# Mutational analysis of a minibinder against a methylated-DNA-[protein]-cysteine S-methyltransferase domain protein

The target is methylated-DNA-[protein]-cysteine S-methyltransferase DNA binding domain-containing protein.

Target sequence: MMREPTAFEQRVYDLLNRIPKGKVVTYKEMAHALDCGSAQAIGQALKRNPYAPEVPCHRVIKTDGNIGGYSGETGGAKLRKKLKLLASEGVKFDSGGSLVSQDVVYRFSDES

Starting binder sequence: SPEEREERAEELMAYIIDEMLKEGILKPENRAELKEMRRYFEAGEEDKAREILERLKAAKRAQ

Predicted complex (target, then binder):
């Protein structure tokens, strides 16, 4: 059963909506932009996102550049879905799941 | 072109989602309308997508 987003979740979704197609952000960048010390809270908001892919939680990756999980899973069909979505947007990962090019890493401060 | 239409649709969807957040209508009950608006933007039918948004905004004001 889907429920209305919390105020925190709305802030997360607003921030996700600012990530351009063809770009990704790290959990570290999300935490910084939200002024939030809880990567767990951010991850839960991403997991619960019922508006994917229109609200683009797939554009968030691990701080080390690894693709990470999607919808709360780090492998299998959901990982393949995240890879396919990002590939269709021009974002590529190697066979170990690490980002191929740093040119696609976005920072919200670049929105000047 | 199909490529330009996809780029336009992405821009319009970001605008729509921003509007829905501001208006308090990005809600689970409106998920189907969100996806329908995306389909209309991808088809180049911007007026139809905007009609859906305005219907949601009007319904919210009536509450």

All structures are computed models of the binder with its target, and the binding outcomes drawn from them are predictions rather than measurements.

## 1. Alanine 14 to arginine

With the starting binder as the template, alanine 14 in helix 1 is mutated to arginine. The alanine backbone hydrogen-bonds to target Asn17. Predicted binding is improved, and this variant becomes the template.

Arg14 keeps the same backbone hydrogen bond, so the contacts do not explain the gain. A long polar side chain may suit the surface around Asn17 better than a methyl group.

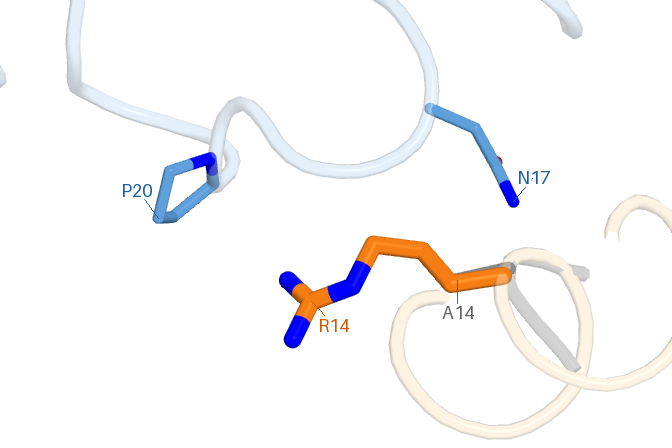
Alanine 14 to arginine, with the old side chain in gray, the new one in orange, and target Asn17 and Pro20 in blue. In every panel, a dashed line is a polar contact in that particular model; only those that persist from model to model count as bonds in the text.

## 2. Glutamate 10 to glycine and lysine 27 to glutamine

This variant combines glutamate 10 to glycine in helix 1 with lysine 27 to glutamine in the loop. Glu10 lies against target Lys21 and forms a salt bridge with target Arg59, while Lys27 contacts and pairs with target Glu4. The calculation strongly disfavors the combination.

The binder cannot be placed reliably on the target. Both mutations remove a complementary charge, and glycine may also loosen the helix, but their effects cannot be separated.

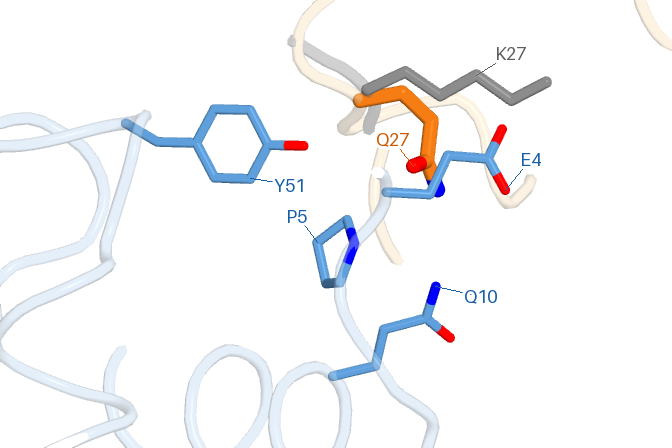
Lysine 27 to glutamine, shown with target Glu4, Pro5, Gln10 and Tyr51.

## 3. Leucine 34 to histidine

Leucine 34, which rests against target Tyr51 and Glu54 from helix 2, is changed to histidine. The variant ranks far lower than the template.

No dependable model of the complex emerges. The flat, polar imidazole is probably a poor substitute for an aliphatic group that fits against the tyrosine ring and the carbon chain of the glutamate.

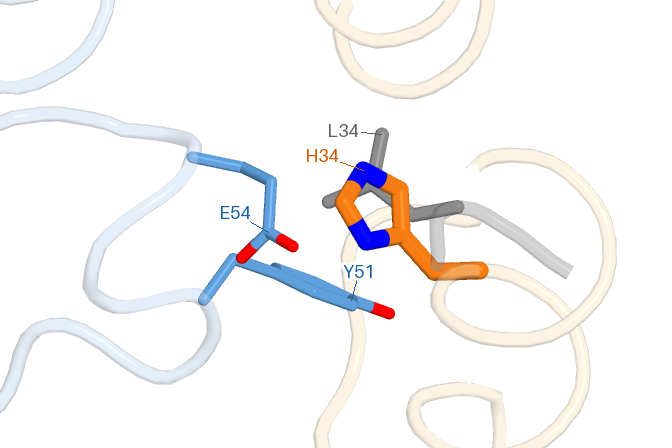
Leucine 34 to histidine, beside target Tyr51 and Glu54.

## 4. Arginine 38 to glutamine

One turn farther along helix 2, arginine 38 is mutated to glutamine. In the template, the arginine lies along target Glu54. Predicted binding is sharply reduced.

The bound arrangement is uncertain. Glutamine is shorter and neutral, which suggests that reach, positive charge or both matter next to this acidic target residue.

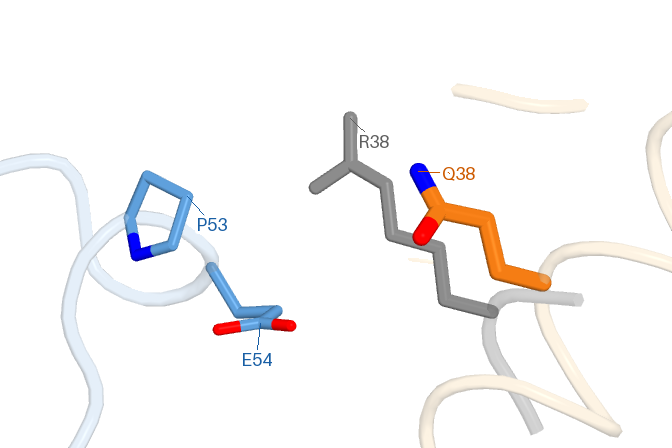
Arginine 38 to glutamine, with target Pro53 and Glu54.

## 5. Arginine 38 to proline

The mutation of arginine 38 to proline alters the same contact with target Glu54. It is computed to be unfavorable, although less so than glutamine, and Arg38 stays.

The model again gives no trustworthy placement. Loss of the long cationic side chain could account for both results. Proline also tends to disrupt helices, so its smaller penalty is unexplained.

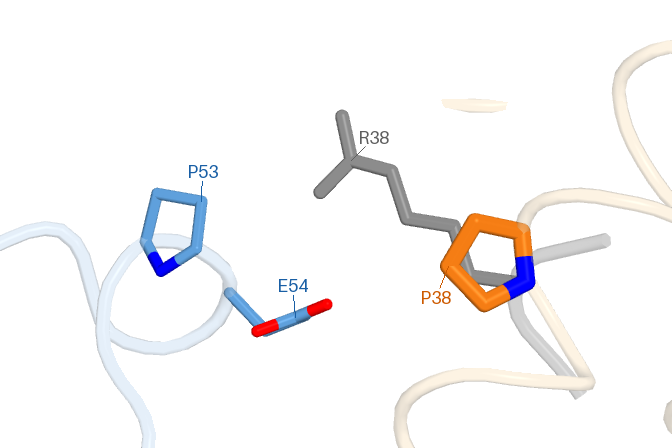
Arginine 38 to proline, with target Pro53 and Glu54.

## 6. Lysine 35 to arginine and phenylalanine 41 to alanine

Helix 2 receives the mutations lysine 35 to arginine and phenylalanine 41 to alanine. Lys35 hydrogen-bonds to the backbone of target Ala52 and forms a salt bridge with target Glu54, whereas Phe41 has no persistent contact with the target. The variant outperforms the template in silico by a wide margin, and both mutations are carried forward.

Arg35 only grazes Glu54, and Ala41 makes no lasting target contact. Elsewhere, binder Leu21 gains contact with target Tyr13, while binder Leu26 loses its backbone hydrogen bond to target Tyr51 and binder Lys27 loses its salt bridge to target Glu4. These changes do not readily explain so large a gain. The binder may settle differently on the target, but neither mutation can be credited alone.

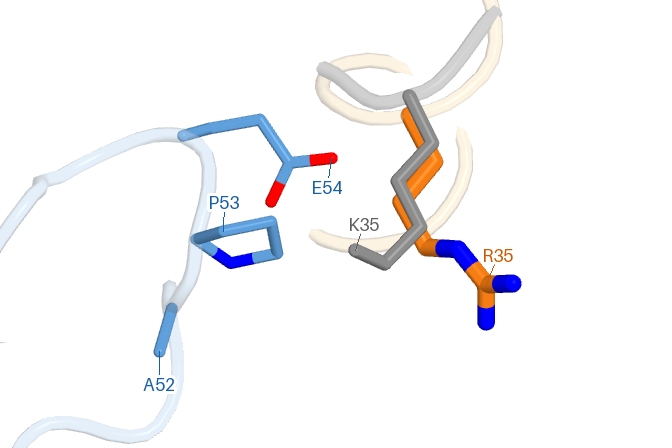
Lysine 35 to arginine, near target Ala52, Pro53 and Glu54.

## 7. Glutamate 10 to glutamine

Glutamate 10 is changed to glutamine. In the new template, it lies against target Lys21, hydrogen-bonds to that residue's backbone and forms a salt bridge with target Arg59. The mutation is computed to be highly unfavorable.

No well-defined complex is obtained. Because glutamine preserves the approximate size and shape of glutamate, the result points to a need for negative charge at this basic patch.

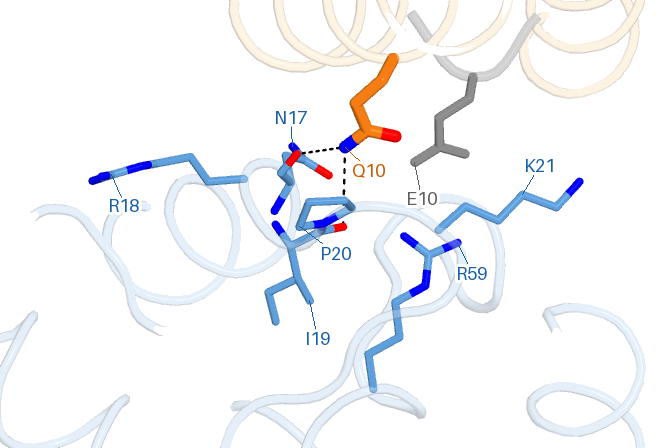
Glutamate 10 to glutamine, among target residues including Pro20, Lys21 and Arg59.

## 8. Glutamate 6 to tryptophan

Early in helix 1, glutamate 6 is mutated to tryptophan. The glutamate makes only marginal contact with target Lys21. This variant ranks lower and is not retained.

Trp6 is just as peripheral to Lys21, so the large ring adds no appreciable packing. The mutation may give up a loose electrostatic attraction to the lysine with nothing in return.

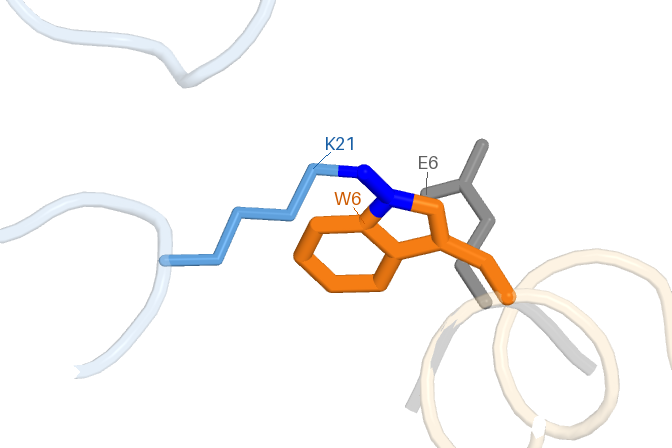
Glutamate 6 to tryptophan, next to target Lys21.

## 9. Glutamate 10 to tyrosine

The mutation of glutamate 10 to tyrosine replaces the binder's partner for target Lys21 and Arg59. Predicted binding is greatly reduced.

The binder's position is left unresolved. Tyrosine can form hydrogen bonds but, like glutamine, lacks the charge for a salt bridge, and its bulk may be a further liability.

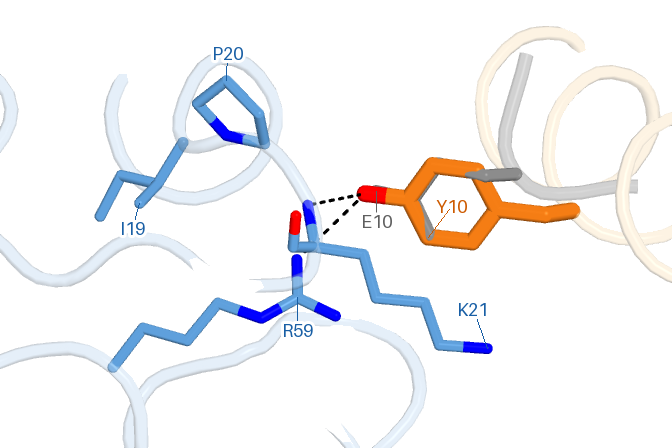
Glutamate 10 to tyrosine, with target Ile19, Pro20, Lys21 and Arg59.

## 10. Lysine 27 to phenylalanine

In the binder loop, lysine 27 is changed to phenylalanine. The lysine contacts target Glu4, without a salt bridge in this template. The variant underperforms markedly in silico.

Its modeled interface is too uncertain to interpret. A flexible, positively charged side chain plausibly suits the acidic Glu4 and the surrounding solvent better than a rigid hydrophobic ring.

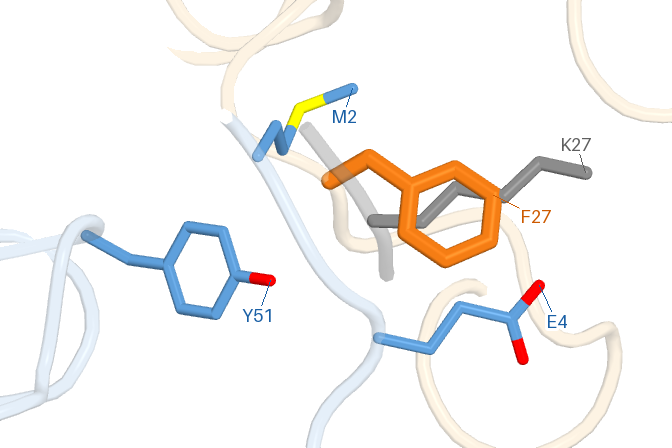
Lysine 27 to phenylalanine, with target Met2, Glu4 and Tyr51.

## 11. Leucine 21 to histidine

Leucine 21 in helix 1 is mutated to histidine. The leucine nestles against Gln10, Tyr13 and Asp14 on a target helix. The change is heavily disfavored by the calculation.

No credible binding geometry results. As at binder position 34, a polar ring seems unable to replace leucine's nonpolar packing beside a tyrosine, even with polar target residues nearby.

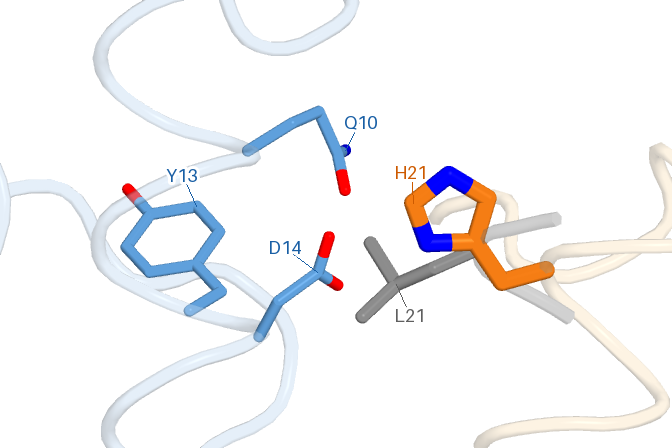
Leucine 21 to histidine, facing target Gln10, Tyr13 and Asp14.

## 12. Glutamate 6 to arginine and leucine 26 to arginine

Glutamate 6 to arginine is paired with leucine 26 to arginine. Glu6 brushes target Lys21, and the loop residue Leu26 rests on target Tyr51. Together the mutations rank far below the template.

The model does not settle on a reliable complex. Arg6 could repel Lys21, and Arg26 brings charge into a hydrophobic contact, so either or both may be responsible.

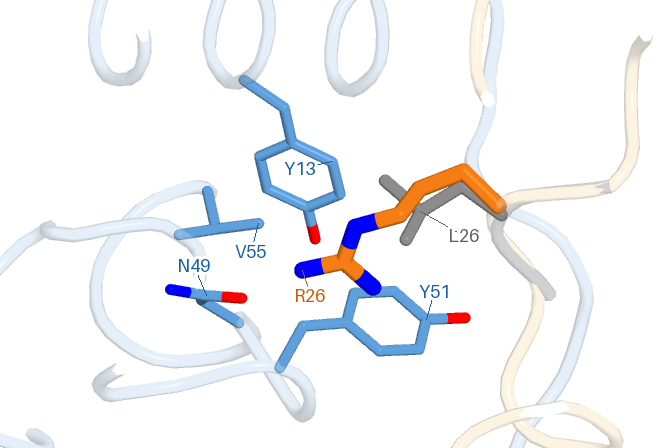
Leucine 26 to arginine, with the variant superimposed on the template's pose beside target Tyr13, Asn49, Tyr51 and Val55.

## 13. Glutamate 6 to leucine and glutamate 10 to aspartate

This variant carries glutamate 6 to leucine and glutamate 10 to aspartate. Glu6 sits at the fringe of target Lys21, while Glu10 contacts that lysine, hydrogen-bonds to its backbone and pairs with target Arg59. Predicted binding is much reduced.

Leu6 remains marginal. Asp10 keeps the Lys21 contact and the Arg59 salt bridge but lacks the hydrogen bond, and binder Arg14 loses a hydrogen bond that it makes to the backbone of target Asn17 in the template. The shorter acid may be unable to satisfy all of glutamate's partners, although the loss of charge at position 6 could also contribute.

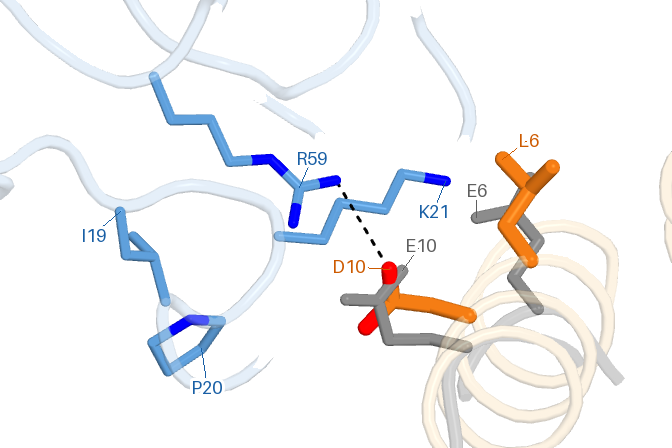
Glutamate 10 to aspartate and glutamate 6 to leucine, with target Ile19, Pro20, Lys21 and Arg59.

## 14. Leucine 21 to proline

Leucine 21, in contact with target Gln10, Tyr13 and Asp14, is changed to proline. The calculation strongly disfavors this variant.

New contacts cannot be assigned with confidence. As with histidine, the loss of leucine's fit is a likely cause, and proline may additionally distort helix 1 because it has no backbone amide hydrogen.

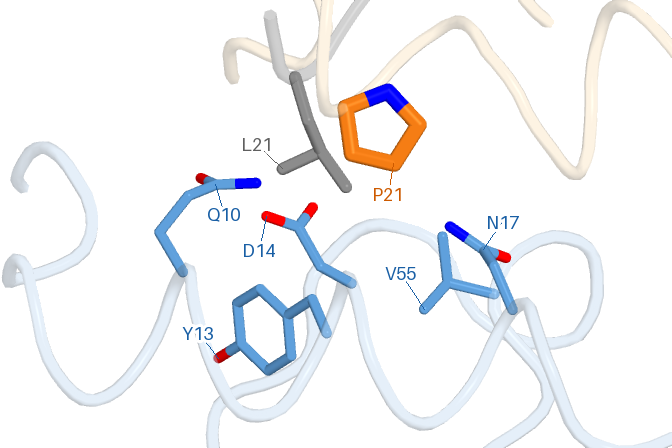
Leucine 21 to proline, with target Gln10, Tyr13, Asp14, Asn17 and Val55.

## 15. Arginine 35 to isoleucine

Arginine 35 in helix 2, which has only a glancing contact with target Glu54, is mutated to isoleucine. The variant ranks far lower, so the arginine is kept.

The complex becomes poorly defined, an effect that so slight a contact does not explain. Positive charge near Glu54 may matter without a close ion pair, or the beta-branched isoleucine may destabilize the helix.

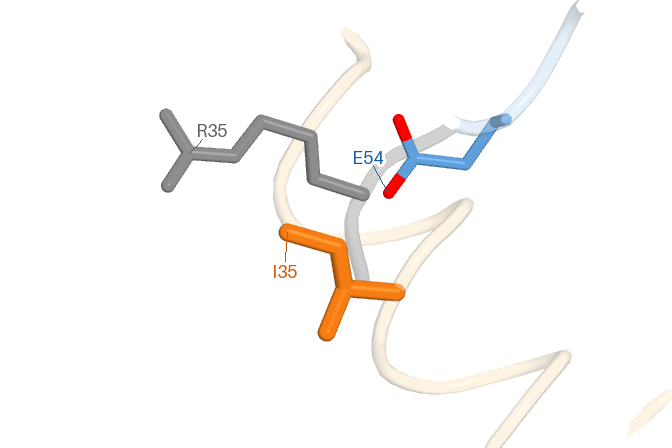
Arginine 35 to isoleucine, near target Glu54.

## 16. Leucine 26 to threonine and arginine 38 to histidine

Leucine 26 to threonine is combined with arginine 38 to histidine. Leu26 leans on target Tyr51, and Arg38 both contacts target Glu54 and forms a salt bridge with it in this template. The pair is computed to be very unfavorable.

The binder has no dependable orientation on the target. Threonine offers less nonpolar surface, and histidine is shorter than arginine and mostly neutral. The result agrees with the earlier mutations at position 38 but does not isolate the role of Leu26.

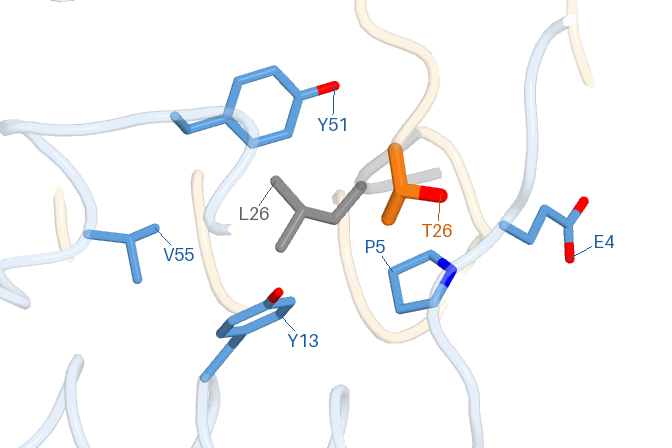
Leucine 26 to threonine, with target Glu4, Pro5, Tyr13, Tyr51 and Val55.

## 17. Glutamate 6 to phenylalanine and lysine 27 to arginine

The mutations here are glutamate 6 to phenylalanine and lysine 27 to arginine. Glu6 skims target Lys21, and Lys27 lies against target Glu4. In silico, the variant substantially underperforms the template.

Phe6 hardly engages Lys21, whereas Arg27 keeps the Glu4 contact and adds a salt bridge. The contacts therefore do not explain the decline. An aromatic residue at position 6 is a plausible cost, given the tryptophan result, but a penalty from Arg27 cannot be excluded.

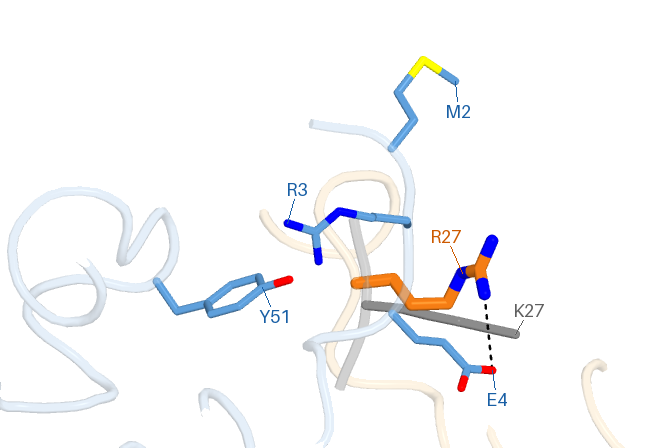
Lysine 27 to arginine, with target Met2, Arg3, Glu4 and Tyr51.

## 18. Isoleucine 17 to valine

Isoleucine 17 in helix 1 is mutated to valine. The isoleucine sits against target Asn17 and Val55. The calculation favors the change, and the variant becomes the template.

Val17 keeps both contacts, while binder Arg14 gives up its packing against target Asn17. The contacts offer no clear reason for the gain. Valine is still hydrophobic and beta-branched but is one carbon smaller, which may ease crowding.

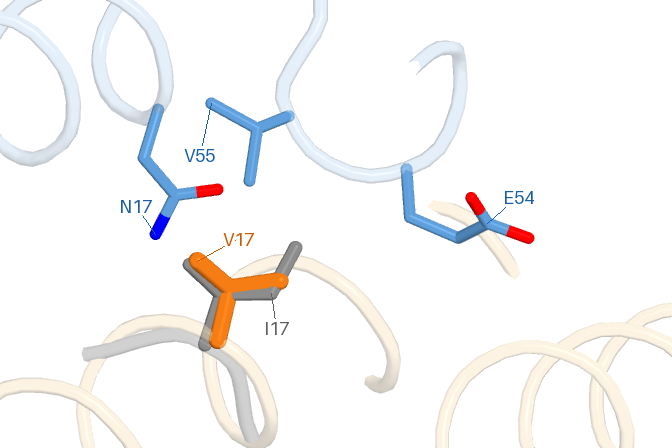
Isoleucine 17 to valine, with target Asn17, Glu54 and Val55.

## 19. Proline 28 to glutamate

Proline 28 in the binder loop is changed to glutamate. The proline lies along target Met2, Arg3 and Glu4. Predicted binding falls steeply, and the template is retained.

The calculation yields no convincing bound structure. Proline probably both stiffens the loop and supplies a compact nonpolar surface, whereas glutamate is flexible and could be repelled by target Glu4.

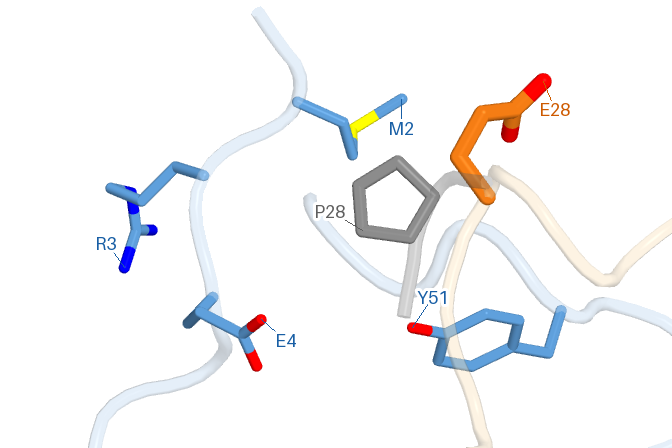
Proline 28 to glutamate, with target Met2, Arg3, Glu4 and Tyr51.

## Highest-ranked design

Variant 18 is the best overall, with predicted binding far above that of the starting binder. It carries alanine 14 to arginine, isoleucine 17 to valine, lysine 35 to arginine and phenylalanine 41 to alanine.

Final binder sequence: SPEEREERAEELMRYIVDEMLKEGILKPENRAELREMRRYAEAGEEDKAREILERLKAAKRAQ

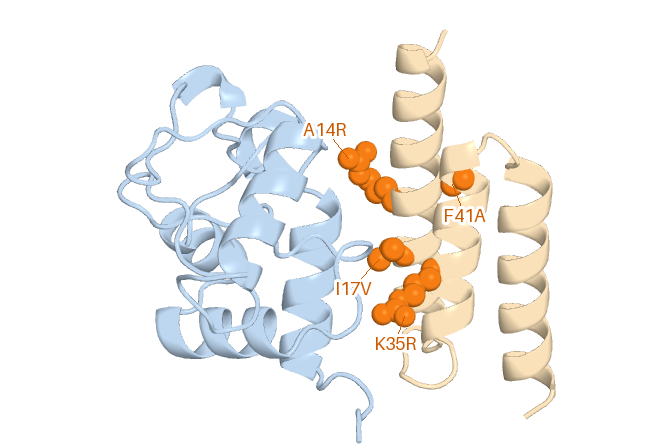
The whole final complex, with the target in pale blue, the binder in pale orange and the side chains that differ from the start as orange spheres.

## What the predictions favor

The predictions favor an aliphatic center flanked by complementary charges. In the center, binder Leu21 meets target Gln10, Tyr13 and Asp14, binder Leu26 and Leu34 meet target Tyr51, and binder position 17 meets target Asn17 and Val55, where valine ranks above isoleucine. Single mutations support leucine at positions 21 and 34, while the evidence for Leu26 comes only from paired changes.

On one flank, target Lys21 and Arg59 call for glutamate at binder position 10. Glutamate is also preferred at position 6, where it forms a salt bridge with Lys21 in the final model. Near target Glu54, long cationic side chains are favored at binder positions 35 and 38, with the gain from Arg35 seen only together with Ala41. Binder Arg14, which hydrogen-bonds to target Asn17, ranks above alanine, and binder Lys27 and Pro28 suit the target's N-terminal segment.

The changes to avoid, according to the calculations, are neutralizing these charged binder positions, placing histidine at position 21 or 34, introducing proline at the helical contacts, putting aromatic bulk at position 6, 10 or 27, and exchanging the loop proline for an acid. Keeping or adding a salt bridge does not by itself ensure better predicted binding.